Researcher: The target is a lasso peptide biosynthesis B2 protein from Clostridium, and the binder is a 66-residue minibinder.

Target: MKKFRVVILSLINIFILDIELRINKFKDVIGKYCDKYEKAETKVYWNCSEDEKVKLQEELDRTIIAIENASELYPFNAKCLHRTLIGYKFLRNKYHIPVKFVIGVKKFPFDSHAWLKWTDEFGGKNVFESEENTNKYQIIIDSSTYRNGVNL

Starting binder: DDEEAEGLDINDPDGRKKLIEIAFDKFDDAVKSFPLPEKGIKAKYGFAKFLAENFLDKEEIKFAFN

Where do they meet?

Modeller: Along a largely hydrophobic helical stretch of the target, from Phe4 to Ile23, and around Phe26, Lys89, the Lys107 to Phe110 loop and the strand bearing Ile140. All the structures and outcomes here come from computation, with nothing measured.

Researcher: Is the mutant with binder Glu6 to Asp and Ile10 to Leu a gain or a loss for binding?

Modeller: A predicted loss. Both sit in the binder's opening loop. Asp6 keeps the backbone hydrogen bonds to target Lys107, Phe108 and Phe110, but the shorter side chain rests only against Phe108, where glutamate lies along the whole loop. Leu10 trades target Ile140 for Val105. Either change could be responsible, and the starting design remains the parent sequence.

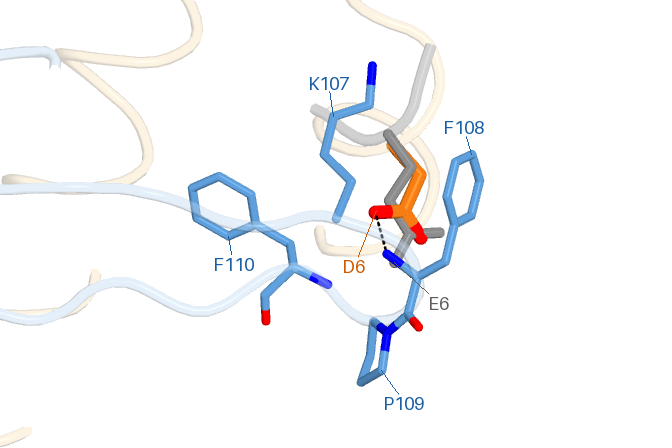
Glu6 to Asp beside target Lys107 to Phe110, with the old side chain gray, the new one orange and target residues blue. These views use one predicted model apiece and draw its polar contacts as dashes; the text follows the consensus of the predictions, so the two can differ.

Researcher: True or false: Phe47 to His with Asp57 to Thr would boost affinity.

Modeller: False; predicted affinity stays about level. In the binder's second helix, His47 gives up phenylalanine's contact with target Phe15, while Thr57, in the following loop, loses the salt bridge to target Arg5. New contacts elsewhere, including binder Leu19 against target Phe110, may compensate. Neither replacement is kept.

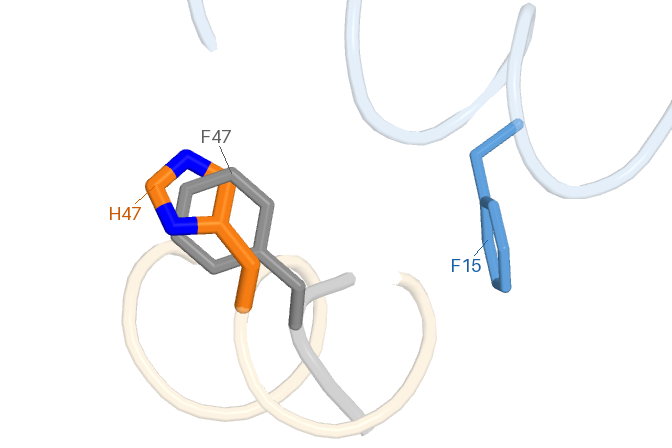
Phe47 to His near target Phe15.

Researcher: Does Gly7 to Glu with Ala52 to Lys enhance binding?

Modeller: No, it reduces modelled binding. Loop position 7 only grazes target Lys107, and helix position 52 only grazes target Ile12, before and after. Elsewhere, binder Ile41 loses target Ile19 and binder Ala48 loses Ile12, so the cost may be indirect. The parent sequence stands.

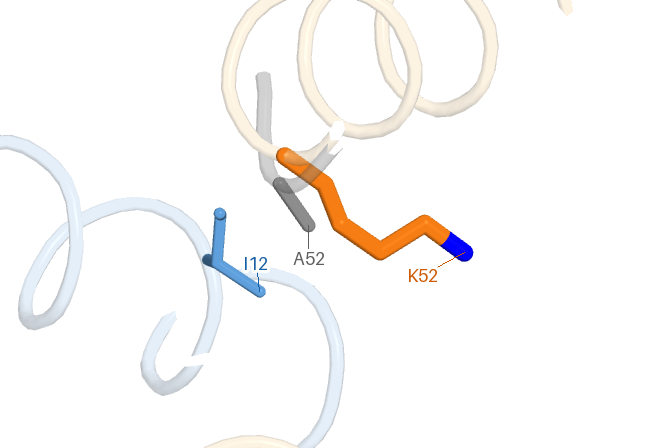
Ala52 to Lys near target Ile12.

Researcher: How's binding affected by Ala5 to Leu?

Modeller: It isn't, really, in the prediction. In the opening loop, leucine keeps alanine's contact with target Phe110, reaches Phe108 and gains a backbone hydrogen bond to Lys107. But binder Glu6 loses its hold on Lys107, and binder Asp2 shifts from Phe110 to Phe108. The loop seems merely to redistribute its contacts, and alanine stays.

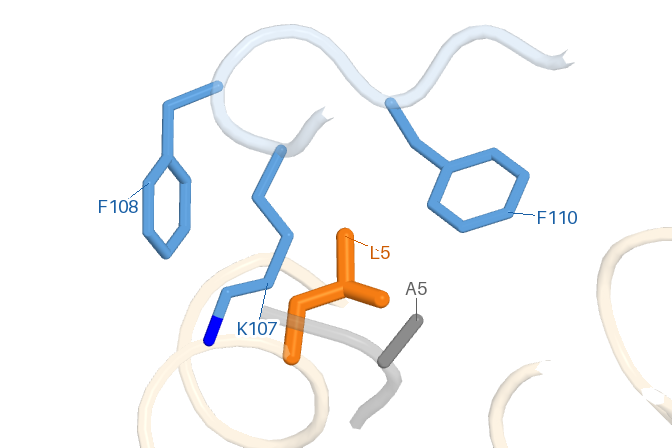
Ala5 to Leu beside target Lys107, Phe108 and Phe110.

Researcher: Gain or loss for Ala52 to Glu with Glu60 to Asp?

Modeller: A computed loss, so both are dropped. Glu52 remains at the fringe of target Ile12. In the third helix, Asp60 preserves the salt bridge to target Arg5 but no longer reaches Met1, and binder Phe65 loses Ile12. Both charges at position 52 now appear in losing mutants, though never alone, so the blame is unsettled.

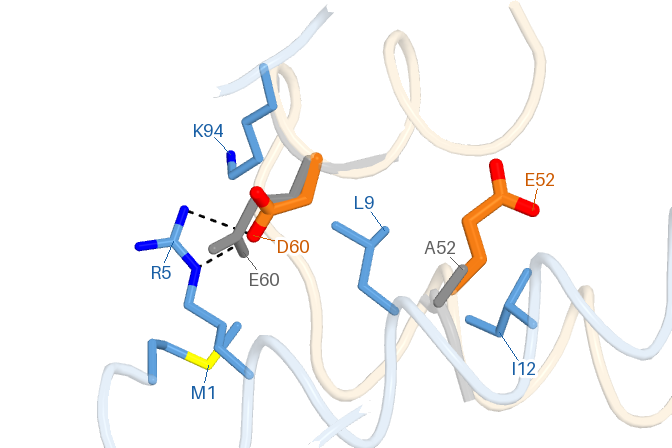
Glu60 to Asp and Ala52 to Glu, with target Met1, Arg5 and Ile12.

Researcher: True or false: Val31 to Ile would raise affinity.

Modeller: False; expected affinity is about the same. Valine, in the first helix, touches target Leu21, and the larger isoleucine adds Arg22 and Leu81. There seems to be room for the extra carbon but little reward, so valine is retained.

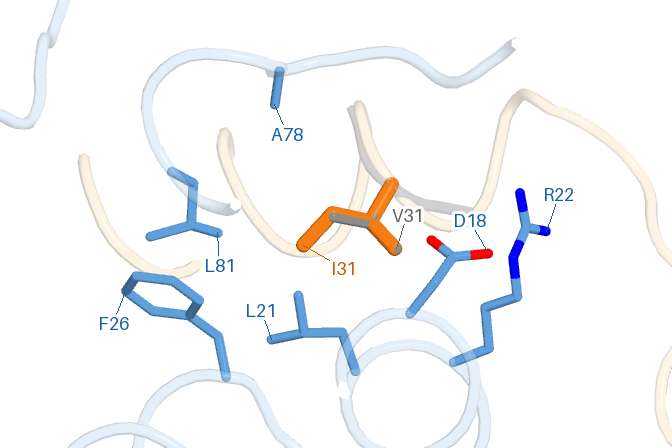
Val31 to Ile among target Leu21, Arg22 and Leu81.

Researcher: Does Phe24 to Lys strengthen binding?

Modeller: No, predicted binding falls sharply, and the binder can no longer be placed reliably. Phe24 projects from the first helix against target Phe26, Lys27, Ile30 and Ile141. Lysine would put a charge into mostly nonpolar surroundings and remove a broad ring, which suggests this is an anchor. Phenylalanine stays.

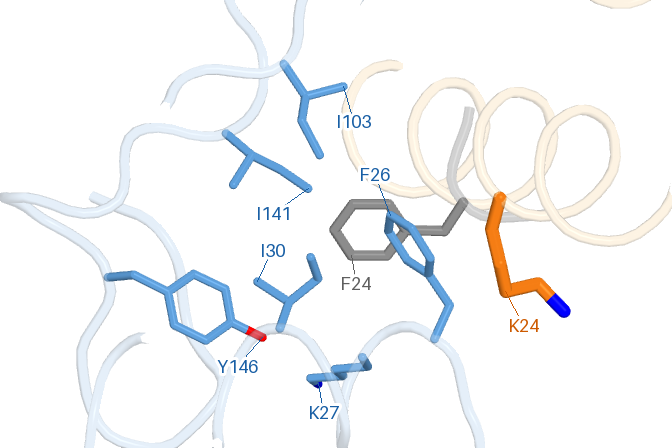
Phe24 to Lys among target Phe26, Lys27, Ile30 and Ile141.

Researcher: What does Leu56 to Met do to binding?

Modeller: Very little, as modelled. Leucine, in the loop after the second helix, lies against target Ile8 and Leu9. Flexible methionine also reaches Arg5 and Ile12, but binder Ala48 loses Ile12, and the binder's tail loses hydrogen bonds to target Asn13 and Tyr37. The changes may cancel, and the parent sequence is unchanged.

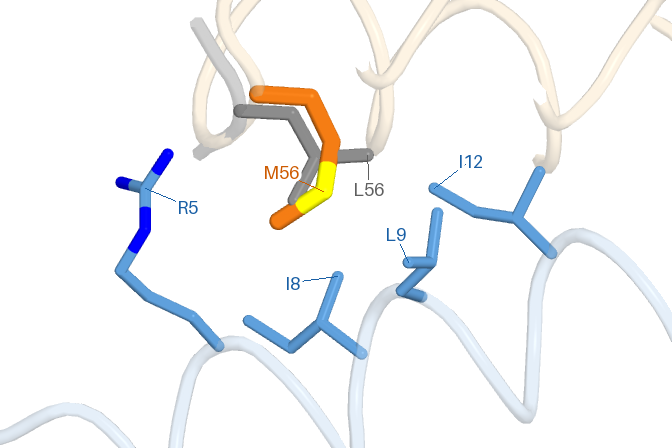
Leu56 to Met beside target Arg5, Ile8, Leu9 and Ile12.

Researcher: Is Ala48 to Gly with Phe63 to Met a gain or a loss?

Modeller: The prediction is a loss. Glycine removes the second-helix methyl group that meets target Ile12 and Phe15. In the third helix, Met63 keeps target Phe90, Lys94 and the backbone bond to Lys89, and adds Leu9, but loses the ring's packing against Lys89 and Asn93. This pair alone cannot separate the effects, and neither is kept.

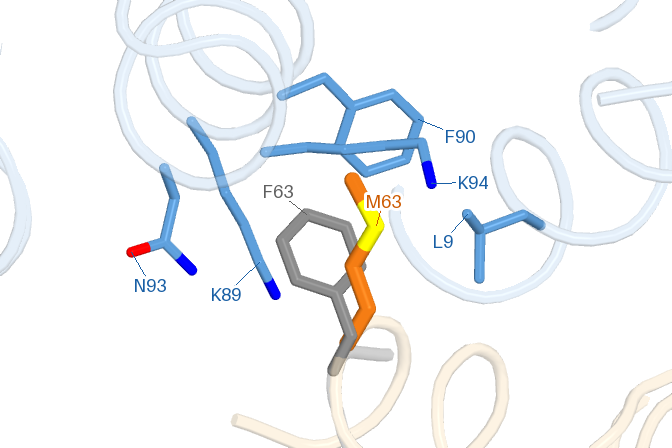
Phe63 to Met among target Leu9, Lys89, Phe90, Asn93 and Lys94.

Researcher: True or false: Ala5 to Met with Asp28 to Ile would improve affinity.

Modeller: False; computed affinity drops steeply, with no dependable bound arrangement. Ala5 touches target Phe110, while Asp28, in the first helix, lies against target Lys25 and Phe26 and hydrogen-bonds to the Phe26 backbone. Isoleucine's side chain cannot make that bond. Since position 5 tolerates leucine, position 28 is the likelier cause, though that is an inference. Both are discarded.

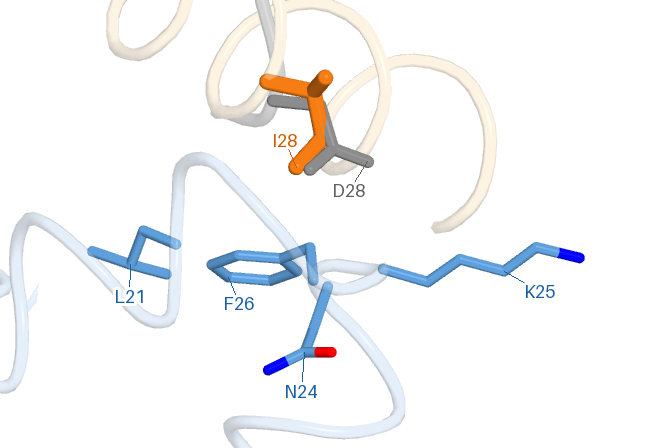
Asp28 to Ile near target Lys25 and Phe26.

Researcher: Does Ile41 to Met enhance binding?

Modeller: Yes, it enhances predicted binding. In the second helix, isoleucine touches only target Ile19, whereas methionine extends to Arg22 and Ile23 as well. Binder Val31 also gains a backbone hydrogen bond to Arg22. A longer, unbranched nonpolar side chain apparently fits this part of the target helix better. This mutant becomes the parent sequence.

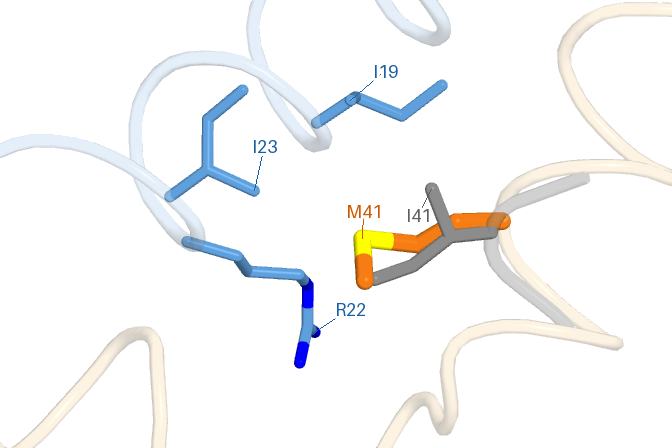
Ile41 to Met beside target Ile19, Arg22 and Ile23.

Researcher: How's binding affected by Asp29 to Lys with Met41 to Ile?

Modeller: Negatively, by the prediction. Position 29, in the first helix, has no lasting target contact with either charge. Restoring Ile41 surrenders target Arg22 and Ile23, which probably explains the decline, given the comparison of those side chains alone. The parent sequence keeps Asp29 and Met41.

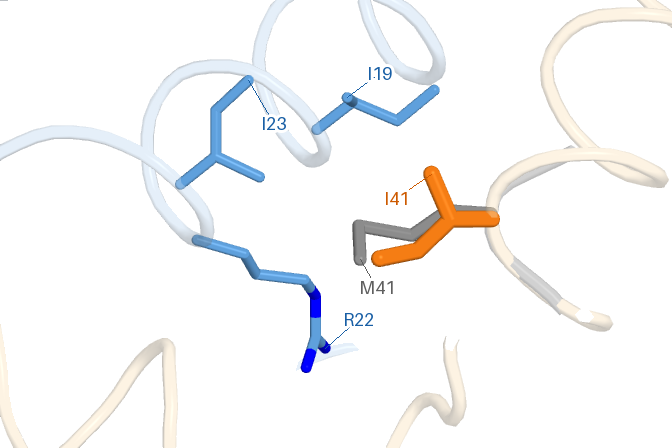
Met41 to Ile beside target Ile19, Arg22 and Ile23.

Researcher: Gain or loss for Ala48 to Gly on its own?

Modeller: A large predicted loss. Glycine loses target Phe15 and scarcely reaches Ile12, and binder Met41 comes away from Ile19, Arg22 and Ile23. Glycine also favors helices less than alanine does, so the seating of the whole second helix may suffer. Alanine stays.

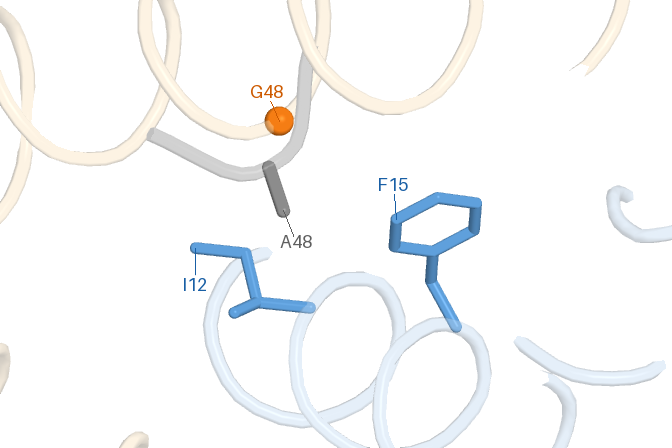
Ala48 to Gly near target Ile12 and Phe15.

Researcher: True or false: Ile20 to Val would boost affinity.

Modeller: False; modelled affinity holds about steady. Both side chains reach from the first helix to target Ile140 and Ile141, so the smaller branched group seems sufficient. With no clear advantage, it isn't adopted.

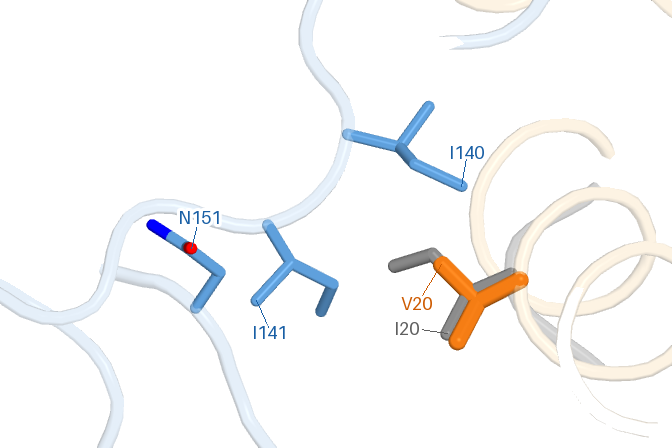
Ile20 to Val beside target Ile140 and Ile141.

Researcher: Does Lys26 to Ile with Phe27 to Ile improve binding?

Modeller: No, it greatly reduces expected binding. Both are in the first helix. Binder Ile26 still meets target Phe110, as lysine does. Binder Phe27, however, sits among target Phe26, Cys80, Leu81, Ser112 and His113, and isoleucine retains only Phe26. Binder Ser33 also loses its hydrogen bond to target Asn77. The vacated pocket is the likely cause, although the replacements come together. Neither carries forward.

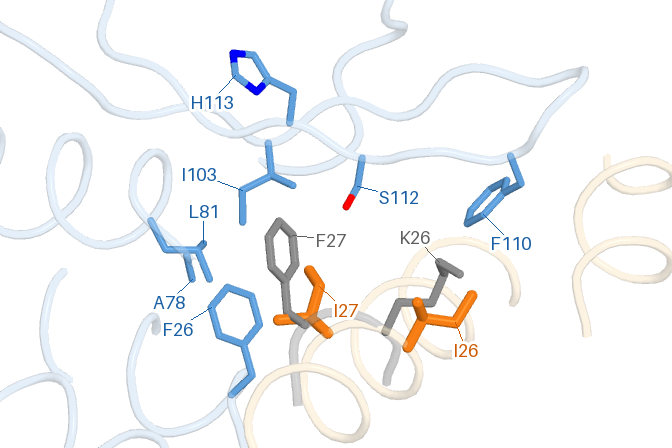
Phe27 to Ile and Lys26 to Ile, with target Phe26, Leu81, Phe110, Ser112 and His113.

Researcher: How's binding affected by Ile10 to Val with Lys44 to Met?

Modeller: Positively, as computed. Val10 keeps the opening loop's contacts with target Gln138 and Ile140. In the second helix, Met44 gives up lysine's salt bridge to target Asp18 and hydrogen bond to Tyr74, but still lies against Phe15 and Tyr74 and adds Ile19. Nonpolar packing may be worth more here than burying a charge, though neither replacement can take sole credit. Both join the parent sequence.

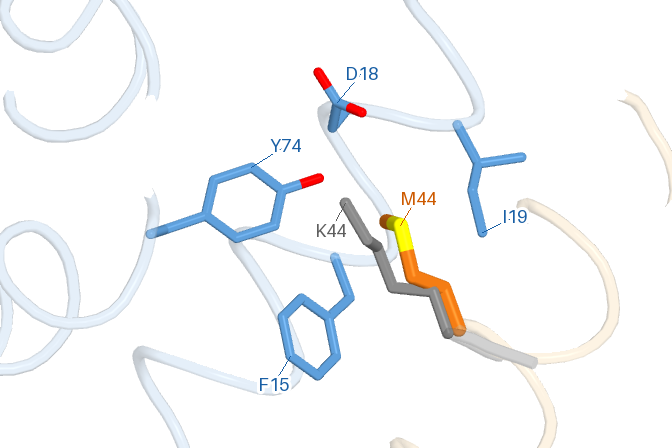
Lys44 to Met among target Phe15, Asp18, Ile19 and Tyr74.

Researcher: Is Ala64 to Tyr a gain or a loss?

Modeller: A heavy loss in the prediction. Alanine, in the third helix, makes a backbone hydrogen bond to target Lys89. Tyrosine reaches Leu9 and Phe90 but loses that bond, while binder Tyr45 loses target Ile19 and binder Ala48 loses Phe15. The bulky ring may push the binder out of position, so alanine is retained.

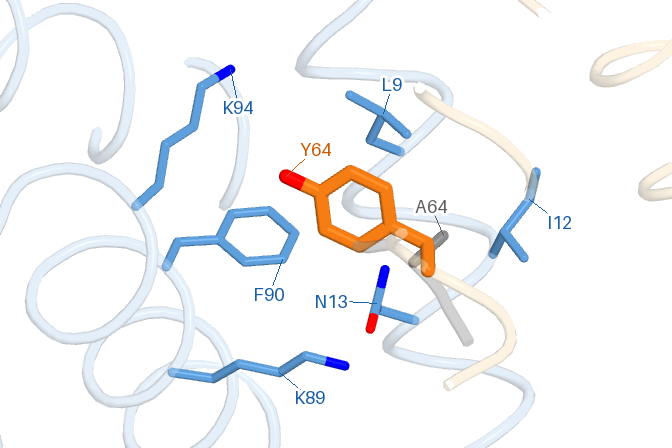
Ala64 to Tyr near target Leu9, Lys89 and Phe90.

Researcher: Which design comes out best overall?

Modeller: The one carrying Ile10 to Val, Ile41 to Met and Lys44 to Met. Its interface is confidently modelled, and it is predicted to bind far better than the starting design.

Its sequence: DDEEAEGLDVNDPDGRKKLIEIAFDKFDDAVKSFPLPEKGMKAMYGFAKFLAENFLDKEEIKFAFN

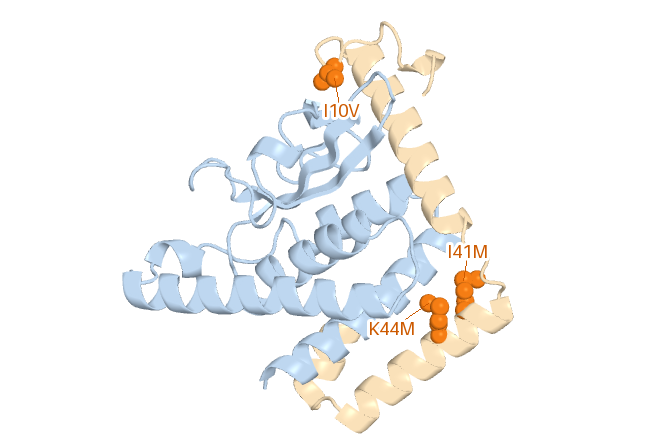
The final complex, with the target pale blue, the binder pale orange and side chains that differ from the start as orange spheres.

Researcher: What does this target want from a binder?

Modeller: The predictions favor aromatic rings at binder positions 24 and 27, on either side of target Phe26, and long, flexible nonpolar side chains along the target helix around Ile19: methionine at 41 and probably at 44. They favor alanine at 48 and 64, where glycine and tyrosine respectively fare badly. On evidence from paired replacements, Glu6, Asp28, Glu60 and Phe63 are also worth preserving.

Positions 5, 20, 31 and 56 accept modest nonpolar swaps with little predicted change, so extra contacts alone promise no gain. The things to avoid are a charge at 24, a smaller side chain at 27, glycine at 48 and bulk at 64.